# Substitutions in a nanobody against ribonuclease P protein component 2

The target was archaeal ribonuclease P protein component 2.

Target sequence: MSIAPTLRPNKRYIAFKVNIEGPIKTQEAVKTILREATGFFGENTASRFGLWLTEFDEEKKQGILSCNRKYKGEAVAALTLIGSVGGSDASFQVLGVSGTIKALKRKFLKDGSNMSAL

Starting nanobody, numbered sequentially rather than by an antibody scheme: QVQLQESGGGLEQPGGSLRLSCATSGVTGSITAMGWYRQAPGKQRELVATFLNEDTTVYADFVEGRFTISRDNAKNTVYLQMNGLRPEDTAVYYCHAKIYYPSTGRFVHYWGQGTQVTVSS

In silico complex, binder last:
């Protein structure tokens, strides 16, 4: 058995916070991210990004978006360039990117989350 | 009013280098992202590199270590050092800033006019 258990990771995880007045539901966050990615890059290209909203905390308005490693720039751009959610002015602030959810949470999404950067 | 002004583009040979500069003026809000995008003819605008805060940068995968984003806060300027240039790097390079205004609670995106980078094949 010569396969290393840690082949080069093919995923990246992006921590983000949503700045919006009023509540935001997980489904709204998903729709908004996908709309921005497909609108900006086109549906065929965006399908390659492997976007998946791994976690979203509706109270803290924070989440983790996964993507294929090759497309982390496109995923960050899609989040960064969002200007609205459901017609309300909003912004997704990227907090950081990591190769694992554990490292991402430790560096950018602290337990208690009262320490989140703007 | 916020203005972003790019410079440093031009014509270069494969393997060559260029340094792009983006000077900012009129900023009264907080910069929450700032960096470089590019657009080649017939293609979508794509991220090259961006600051997300003082300590965090993101590079597109195609950069492959060839480009470095940096900033000089004293000059309100962001740079893109481009080494190992390839014909596929030919594009208009745009500076982008995302700025938060606490007084209105709004985020506003600003783009420069772009600087042409051409790498001859």
């Amino acid at each position: 058995m010569s396969i290393a258990p840690t082949l080069r990771p093919n995923k990246r995880y992006i921590a983000f916070k949503v700045n919006i007045e009023g509540p935001i539901k997980t489904q709204e966050a998903v729709k908004t991210i996908l709309r921005e990615a497909t609108g900006f890059f086109g549906e065929n290209t965006a399908s390659r990004f492997g976007l998946w909203l791994t976690e979203f905390d509706e109270e803290k308005k924070q989440g983790i978006l996964s993507c294929n490693r090759k497309y982390k720039g496109e995923a960050v751009a899609a989040l960064t360039l969002i200007g609205s959610v459901g017609g309300s002015d909003a912004s997704f602030q990227v907090l950081g990117v990591s190769g694992t959810i554990k490292a991402l949470k430790r560096k950018f999404l602290k337990d208690g989350s009262n320490m989140s950067a703007l | 009013q916020v203005q972003l002004q790019e410079s440093g583009g031009g014509l270069e040979q494969p393997g060559g280098s260029l340094r792009l500069s983006c000077a900012t003026s009129g900023v009264t809000g907080s910069i929450t992202a700032m960096g470089w995008y590019r657009q080649a003819p017939g293609k979508q605008r794509e991220l090259v590199a961006t600051f997300l805060n003082e300590d965090t940068t993101v590079y597109a995968d195609f950069v492959e270590g060839r480009f470095t984003i940096s900033r000089d806060n004293a000059k309100n300027t962001v740079y893109l050092q481009m080494n190992g240039l390839r014909p596929e790097d030919t594009a208009v390079y745009y500076c982008h800033a995302k700025i938060y205004y606490p007084s209105t609670g709004r985020f506003v995106h600003y783009w420069g006019q772009g600087t042409q980078v051409t790498v001859s094949s």

All structures and binding outcomes here were predicted by computation, and none was measured.

## 1. N53→M and K98→Y

In the starting design, which served as the first reference, binder N53 in CDR2 grazed target L95. K98 in CDR3 hydrogen-bonded to target S91 and to the backbone of T80 and F92. Predicted affinity for the variant fell sharply.

No reliable pose emerged. Lysine's ammonium group can donate hydrogen bonds in several directions, which tyrosine cannot match. That was a plausible cause, although N53→M may have contributed.

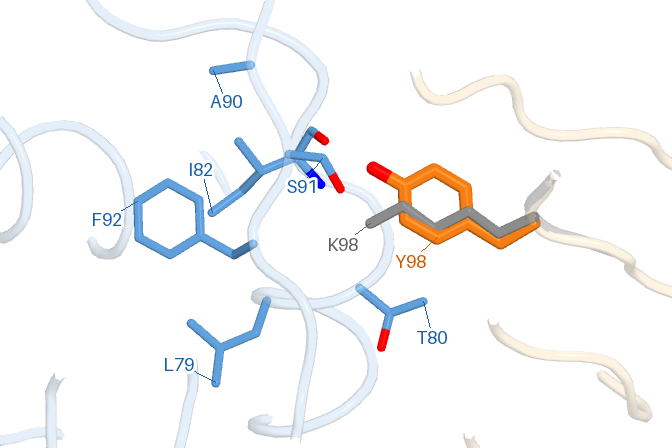
K98→Y laid onto the earlier pose near target T80, S91 and F92, with the old side chain gray, the new one orange and target residues blue. The close-ups each come from a single predicted structure, whose polar contacts are dashed; the text counts only contacts that most of the models share.

## 2. A33→S and H96→G

Binder A33 in CDR1 lightly touched target T80, and H96 in CDR3 rested against target L81. Relative to the reference, the pair greatly weakened the predicted association.

The variant could not be placed confidently on the target. Glycine probably left a gap beside target L81 and loosened the base of CDR3, but its effect was not separated from that of the serine.

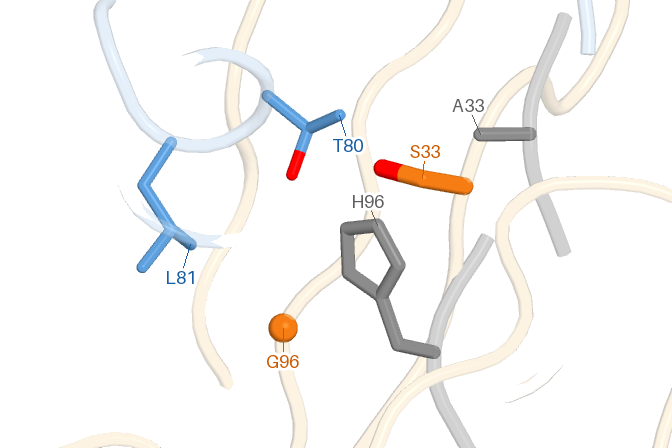
A33→S and H96→G beside target T80 and L81.

## 3. Y59→E and F107→L

Binder Y59 in CDR2 brushed target K72, while F107 in CDR3 lay against target N19 and S91. Our calculations indicated that these substitutions strongly disfavored complex formation.

The modelled complex was too uncertain to assign contacts. Leucine may have covered the target's strands less well than a flat aromatic ring, though the new charge at position 59 could also have mattered.

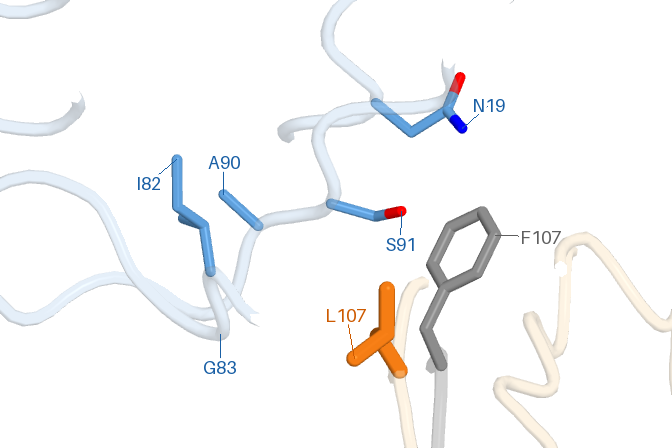
F107→L near target N19, I82 and S91.

## 4. T32→M and T56→N

Binder T32 in CDR1 had no persistent contact, and T56 in CDR2 only skimmed target L95, G96 and F108. In this binder, the pair boosted predicted binding, and the variant became the reference.

M32 packed against target M115, S116 and A117, and N56 hydrogen-bonded to the backbone of target L95. Binder I31 and F51 also met target L118, with I31 adding a backbone-to-backbone hydrogen bond. The long methionine seemed to engage the target's C-terminal tail, while the asparagine amide supplied a polar contact. Either could have produced the gain.

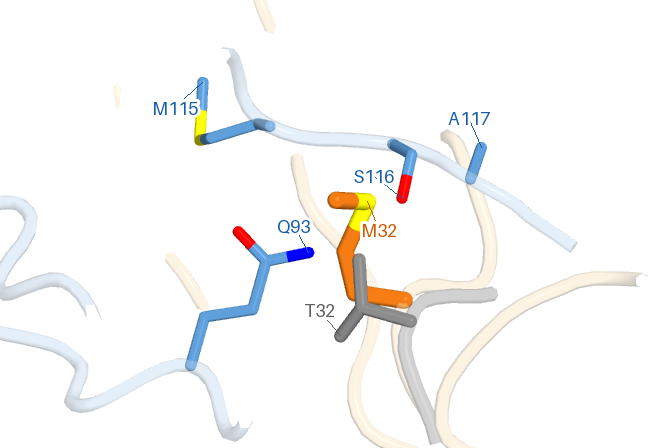
T32→M with target Q93, M115, S116 and A117.

## 5. M32→V and M34→E

In CDR1, binder M32 lay along target M115, S116 and A117, and M34 just reached target L118. The substitutions were predicted to make a looser binder than the reference.

Neither new residue held a steady contact, and binder I31 and F51 lost target L118. Valine was probably too short to hold the tail in this pose. Position 34 usually points into a nanobody's core, where glutamate could have carried its own cost.

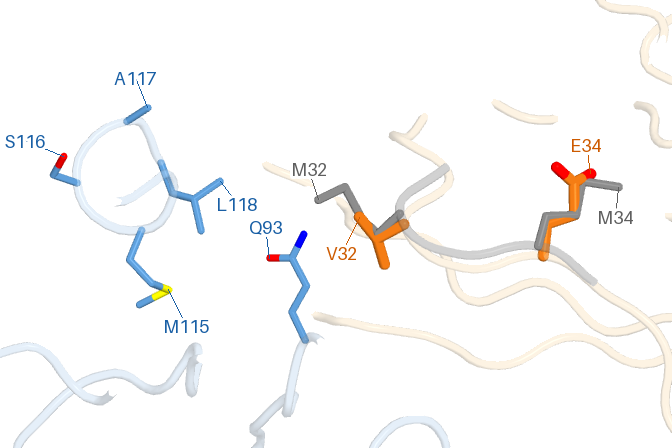
M32→V and M34→E near target M115, S116, A117 and L118.

## 6. M32→V and E54→P

Binder M32 contacted target M115 through A117, and E54 in CDR2 sat at the edge of target A117 and L118. The variant's modelled interaction lost strength against the reference.

P54 packed against target A117 and L118, but V32 only grazed S116 and L118. Both valine variants had now fallen behind, consistent with a need for reach at position 32 in this pose, although proline could also have strained CDR2.

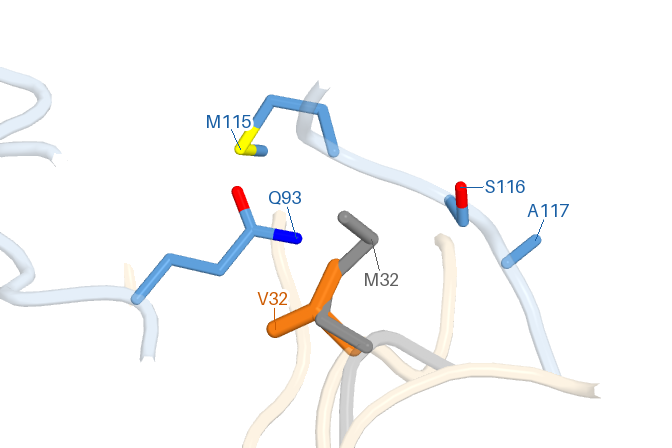
M32→V beside target Q93, M115, S116 and A117.

## 7. E54→P and H109→R

Binder E54 made glancing contact with target A117 and L118, and H109 in CDR3 leaned on target L81. Predicted affinity for this variant went down.

P54 met target L118, while R109 kept the packing against L81 and hydrogen-bonded to its backbone. Elsewhere, binder N56 lost its bond to target L95, and binder R106 lost its salt bridge to target D89. Those losses may have outweighed the local gains.

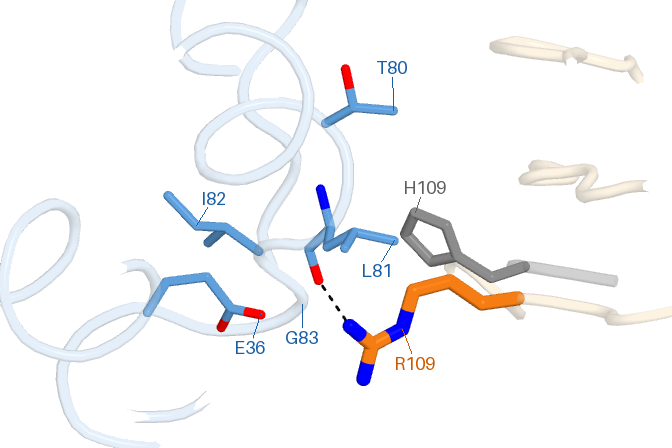
H109→R among target E36, T80, L81 and I82.

## 8. V58→F and Y100→H

Binder V58 in CDR2 rested on target V76, and Y100 in CDR3 on target M115. Relative to the reference, the pair greatly strengthened the predicted association. This variant, which retained M32 and N56, became the new reference.

F58 spanned target V76 on a helix and V97 on a strand, whereas H100 had no stable contact. The pose shifted, bringing binder framework residue Y37 against target F40, and binder L47 against target F41 and E74. Binder I31 released target L118, and M32 released M115. The larger ring likely filled a hydrophobic patch that valine only partly covered, but removing the tyrosine may also have helped the binder settle.

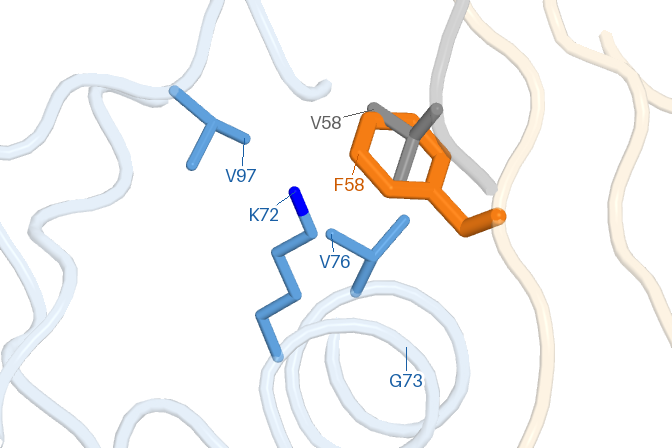
V58→F with target K72, G73, V76 and V97.

## 9. N56→T and F58→V

In the new reference, binder N56 only brushed target L118, while F58 bridged target V76 and V97. Our calculations indicated that restoring both starting residues strongly disfavored complex formation.

V58 reached only target V76, and T56 skimmed L95, G96 and F108. The pose shifted, trading the recent framework contacts for the earlier tail contacts. H100 was still present, so it evidently could not sustain the gain without at least one of the two CDR2 residues.

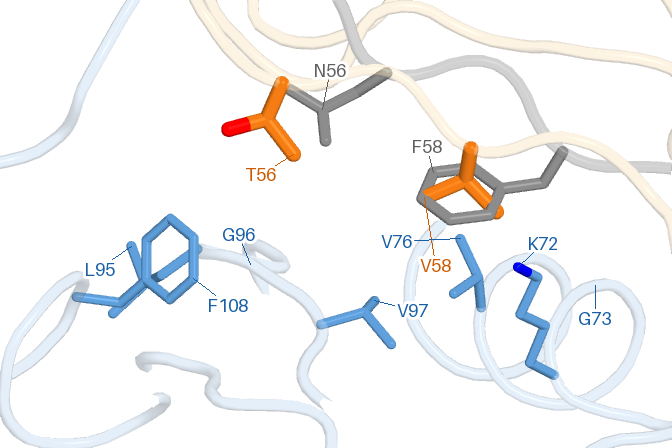
F58→V and N56→T near target V76, L95, G96 and V97.

## 10. A33→G and F58→I

Binder A33 had marginal contact with target T80, and F58 covered target V76 and V97. In this binder, the substitutions reduced predicted binding.

I58 retained target V97 but lost V76, and G33 grazed L118. As the pose moved, some tail contacts returned, the recent framework contacts disappeared, and binder E46 approached the similarly charged target E74. Branched isoleucine appeared to be a poor replacement for the ring, although glycine's flexibility was another possible cause.

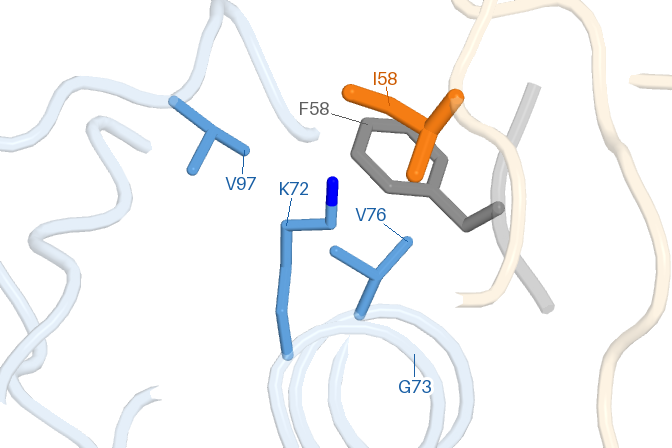
F58→I beside target V76 and V97.

## 11. Y59→G and R106→Q

Binder Y59 lightly touched target G73 and E74. R106 in CDR3 packed against target D89 and formed a salt bridge with it. The variant was predicted to be about as tight a binder as the reference, which was retained.

Q106 still lay against target D89 without the salt bridge, and G59 had no lasting contact. Some framework packing gave way to tail contacts. The salt bridge therefore seemed dispensable, or its loss was offset by the other changes.

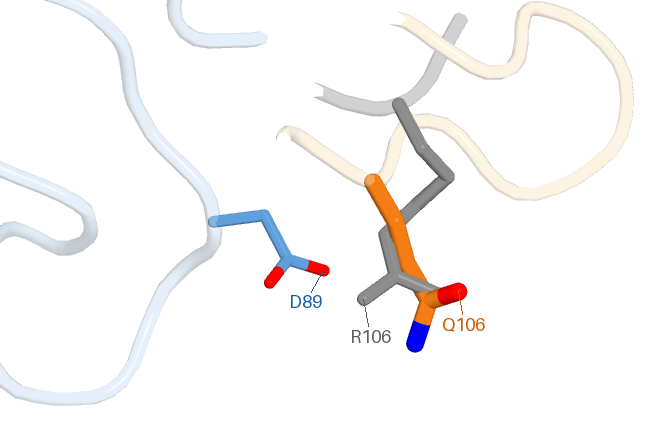
R106→Q next to target D89.

## 12. N56→R and H96→S

Binder N56 just reached target L118, and H96 sat against target L81. The variant's computed interaction lost much of the reference's strength.

There was no dependable pose. Both variants with a small residue at position 96 had now fared badly, suggesting that histidine's bulk against target L81 mattered. Neither isolated that change, however, and a long, charged arginine might also have fitted poorly at position 56.

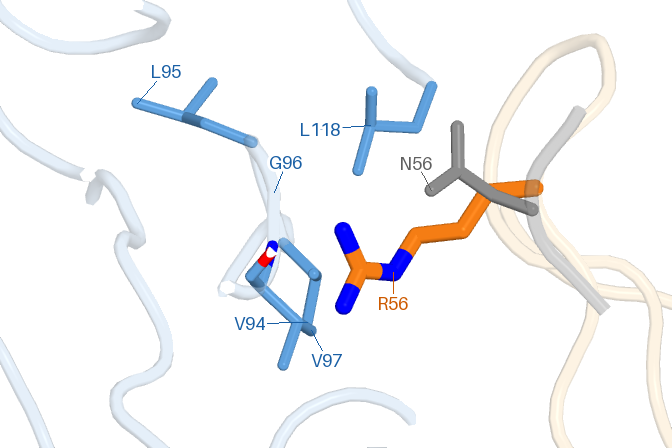
N56→R laid onto the earlier pose near target V94, L95, V97 and L118.

## 13. T50→R and Y59→V

In CDR2, binder T50 grazed target A77, and Y59 skimmed target G73 and E74. Predicted affinity for the variant decreased.

R50 hydrogen-bonded to target T80, while V59 made no steady contact. The shifted pose paired binder D61 with target K72 in a salt bridge, but put binder E46 near target E74 and cost framework packing at target F40, F41 and G73. Since glycine had been tolerated at position 59, the bulky arginine was the likelier cause.

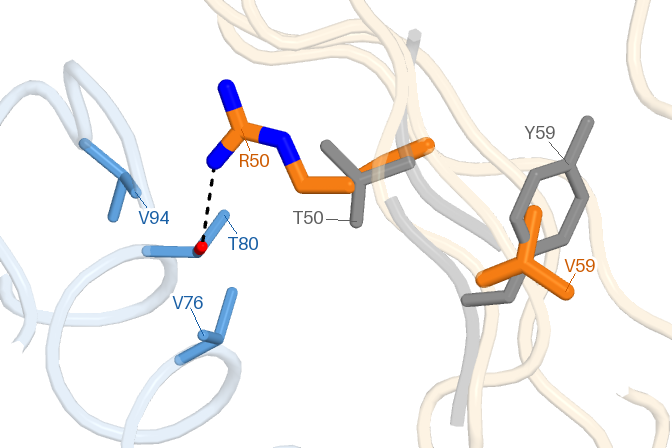
T50→R and Y59→V near target V76, T80 and V94, with the old binder laid onto the new pose.

## 14. N53→D and K98→V

Binder N53 brushed target L118, while K98 hydrogen-bonded to target S91 and the backbone of T80 and F92. Relative to the reference, the pair severely weakened the modelled association.

The binder adopted a different pose, with D53 forming a salt bridge to target K31 and V98 resting on target W52. Valine's side chain cannot donate hydrogen bonds. Together with the tyrosine variant, this suggested that K98 anchored the original pose, though position 53 had changed both times.

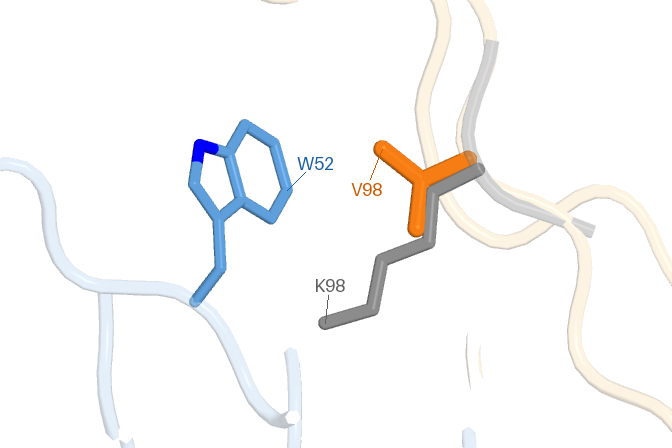
K98→V beside target W52, with the old binder laid onto the new pose.

## 15. F58→L and R106→L

Binder F58 lay across target V76 and V97, and R106 was salt-bridged to target D89. Our calculations indicated that the two leucines heavily disfavored complex formation.

L58 still touched both target valines, and L106 packed against D89 without pairing its charge. Framework contacts again gave way to tail contacts, but a similar exchange had been harmless in variant 11, so the contacts did not explain the size of the drop. The missing ring or a nonpolar group beside the aspartate could have been responsible.

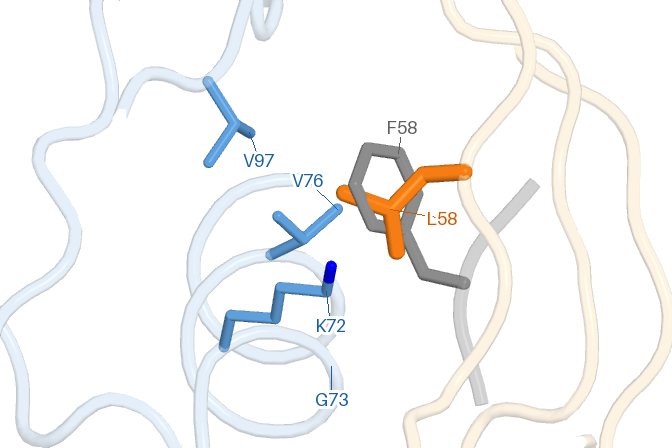
F58→L with target K72, G73, V76 and V97.

## 16. M32→T and N53→T

In the reference, binder M32 only grazed target Q93, and N53 barely reached target L118. These substitutions left predicted binding essentially unaltered and were not carried forward.

Neither threonine made a persistent contact. Methionine's length apparently mattered little once it no longer lay along the tail. The tolerance at position 53 also pointed toward K98 as the more important loss in variants 1 and 14.

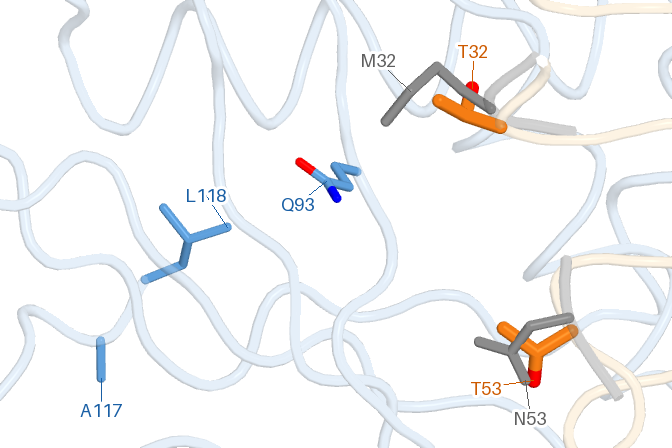
M32→T and N53→T near target Q93, A117 and L118.

## 17. N56→Y and Y59→Q

Binder N56 had only slight contact with target L118, as did Y59 with target G73 and E74. The pair was predicted to make a far looser binder than the reference.

No trustworthy pose was obtained, and the faint original contacts offered no explanation. Arginine and tyrosine at position 56 had both accompanied large losses, so space there may have been limited.

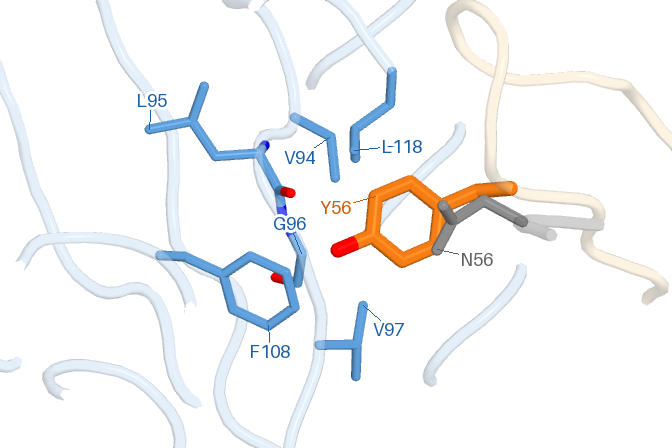
N56→Y laid onto the earlier pose near target L95, G96, F108 and L118.

## 18. N53→E and F58→I

Binder N53 sat at the edge of target L118, and F58 rested on target V76 and V97. The variant's predicted interaction was much weaker than that of the reference.

E53 hydrogen-bonded to target Q93, and I58 touched both valines. Nevertheless, the pose shifted, separating binder Y37 and R45 from target F40, and binder L47 from target F41. Merely reaching both valines seemed insufficient. The ring's shape may have helped seat the binder, or E53 may have drawn it out of place.

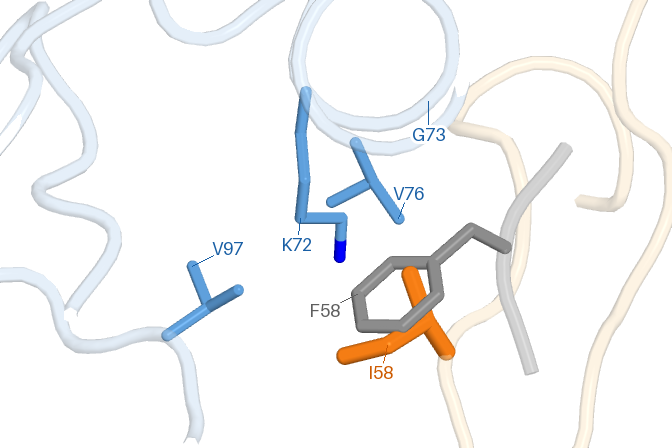
F58→I near target K72, G73, V76 and V97.

## The best design and what the predictions favored

Variant 8 was the best design, with far stronger predicted binding than the start. It carried T32→M, T56→N, V58→F and Y100→H.

Final sequence: QVQLQESGGGLEQPGGSLRLSCATSGVTGSIMAMGWYRQAPGKQRELVATFLNEDNTFYADFVEGRFTISRDNAKNTVYLQMNGLRPEDTAVYYCHAKIHYPSTGRFVHYWGQGTQVTVSS

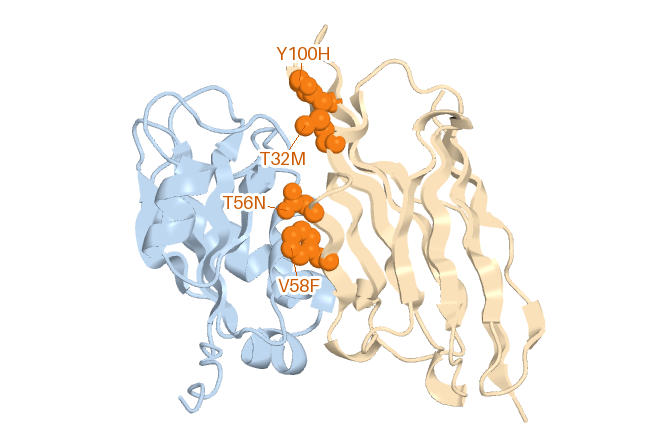
The whole final complex, with the target pale blue, the binder pale orange and side chains that differ from the start as orange spheres.

The modelled interface relied on CDR2, CDR3 and the framework. Binder Y37, H96, H109 and W111 surrounded target L81, while binder Y37, R45 and W111 met target F40. Binder L47 covered target F41, G73, E74 and A77, and binder D61 and R106 formed salt bridges with target K70 and D89, respectively.

Because substitutions came in pairs, the preferences at single positions remained inferences. The predictions favored an aromatic ring at binder position 58 across target V76 and V97, and a lysine at 98 bonding to target T80, S91 and F92. They also favored keeping histidine at 96 against target L81, phenylalanine at 107 over target N19 and S91, and a compact polar residue such as asparagine at 56. In the best design, binder positions 32, 53, 59 and 106 tolerated some change.

The predictions argued against aliphatic replacements at 58, small residues at 96, loss of the lysine at 98, and bulky side chains at 50 or 56. They did not reward a new hydrogen bond or salt bridge that came with the binder moving out of its best pose.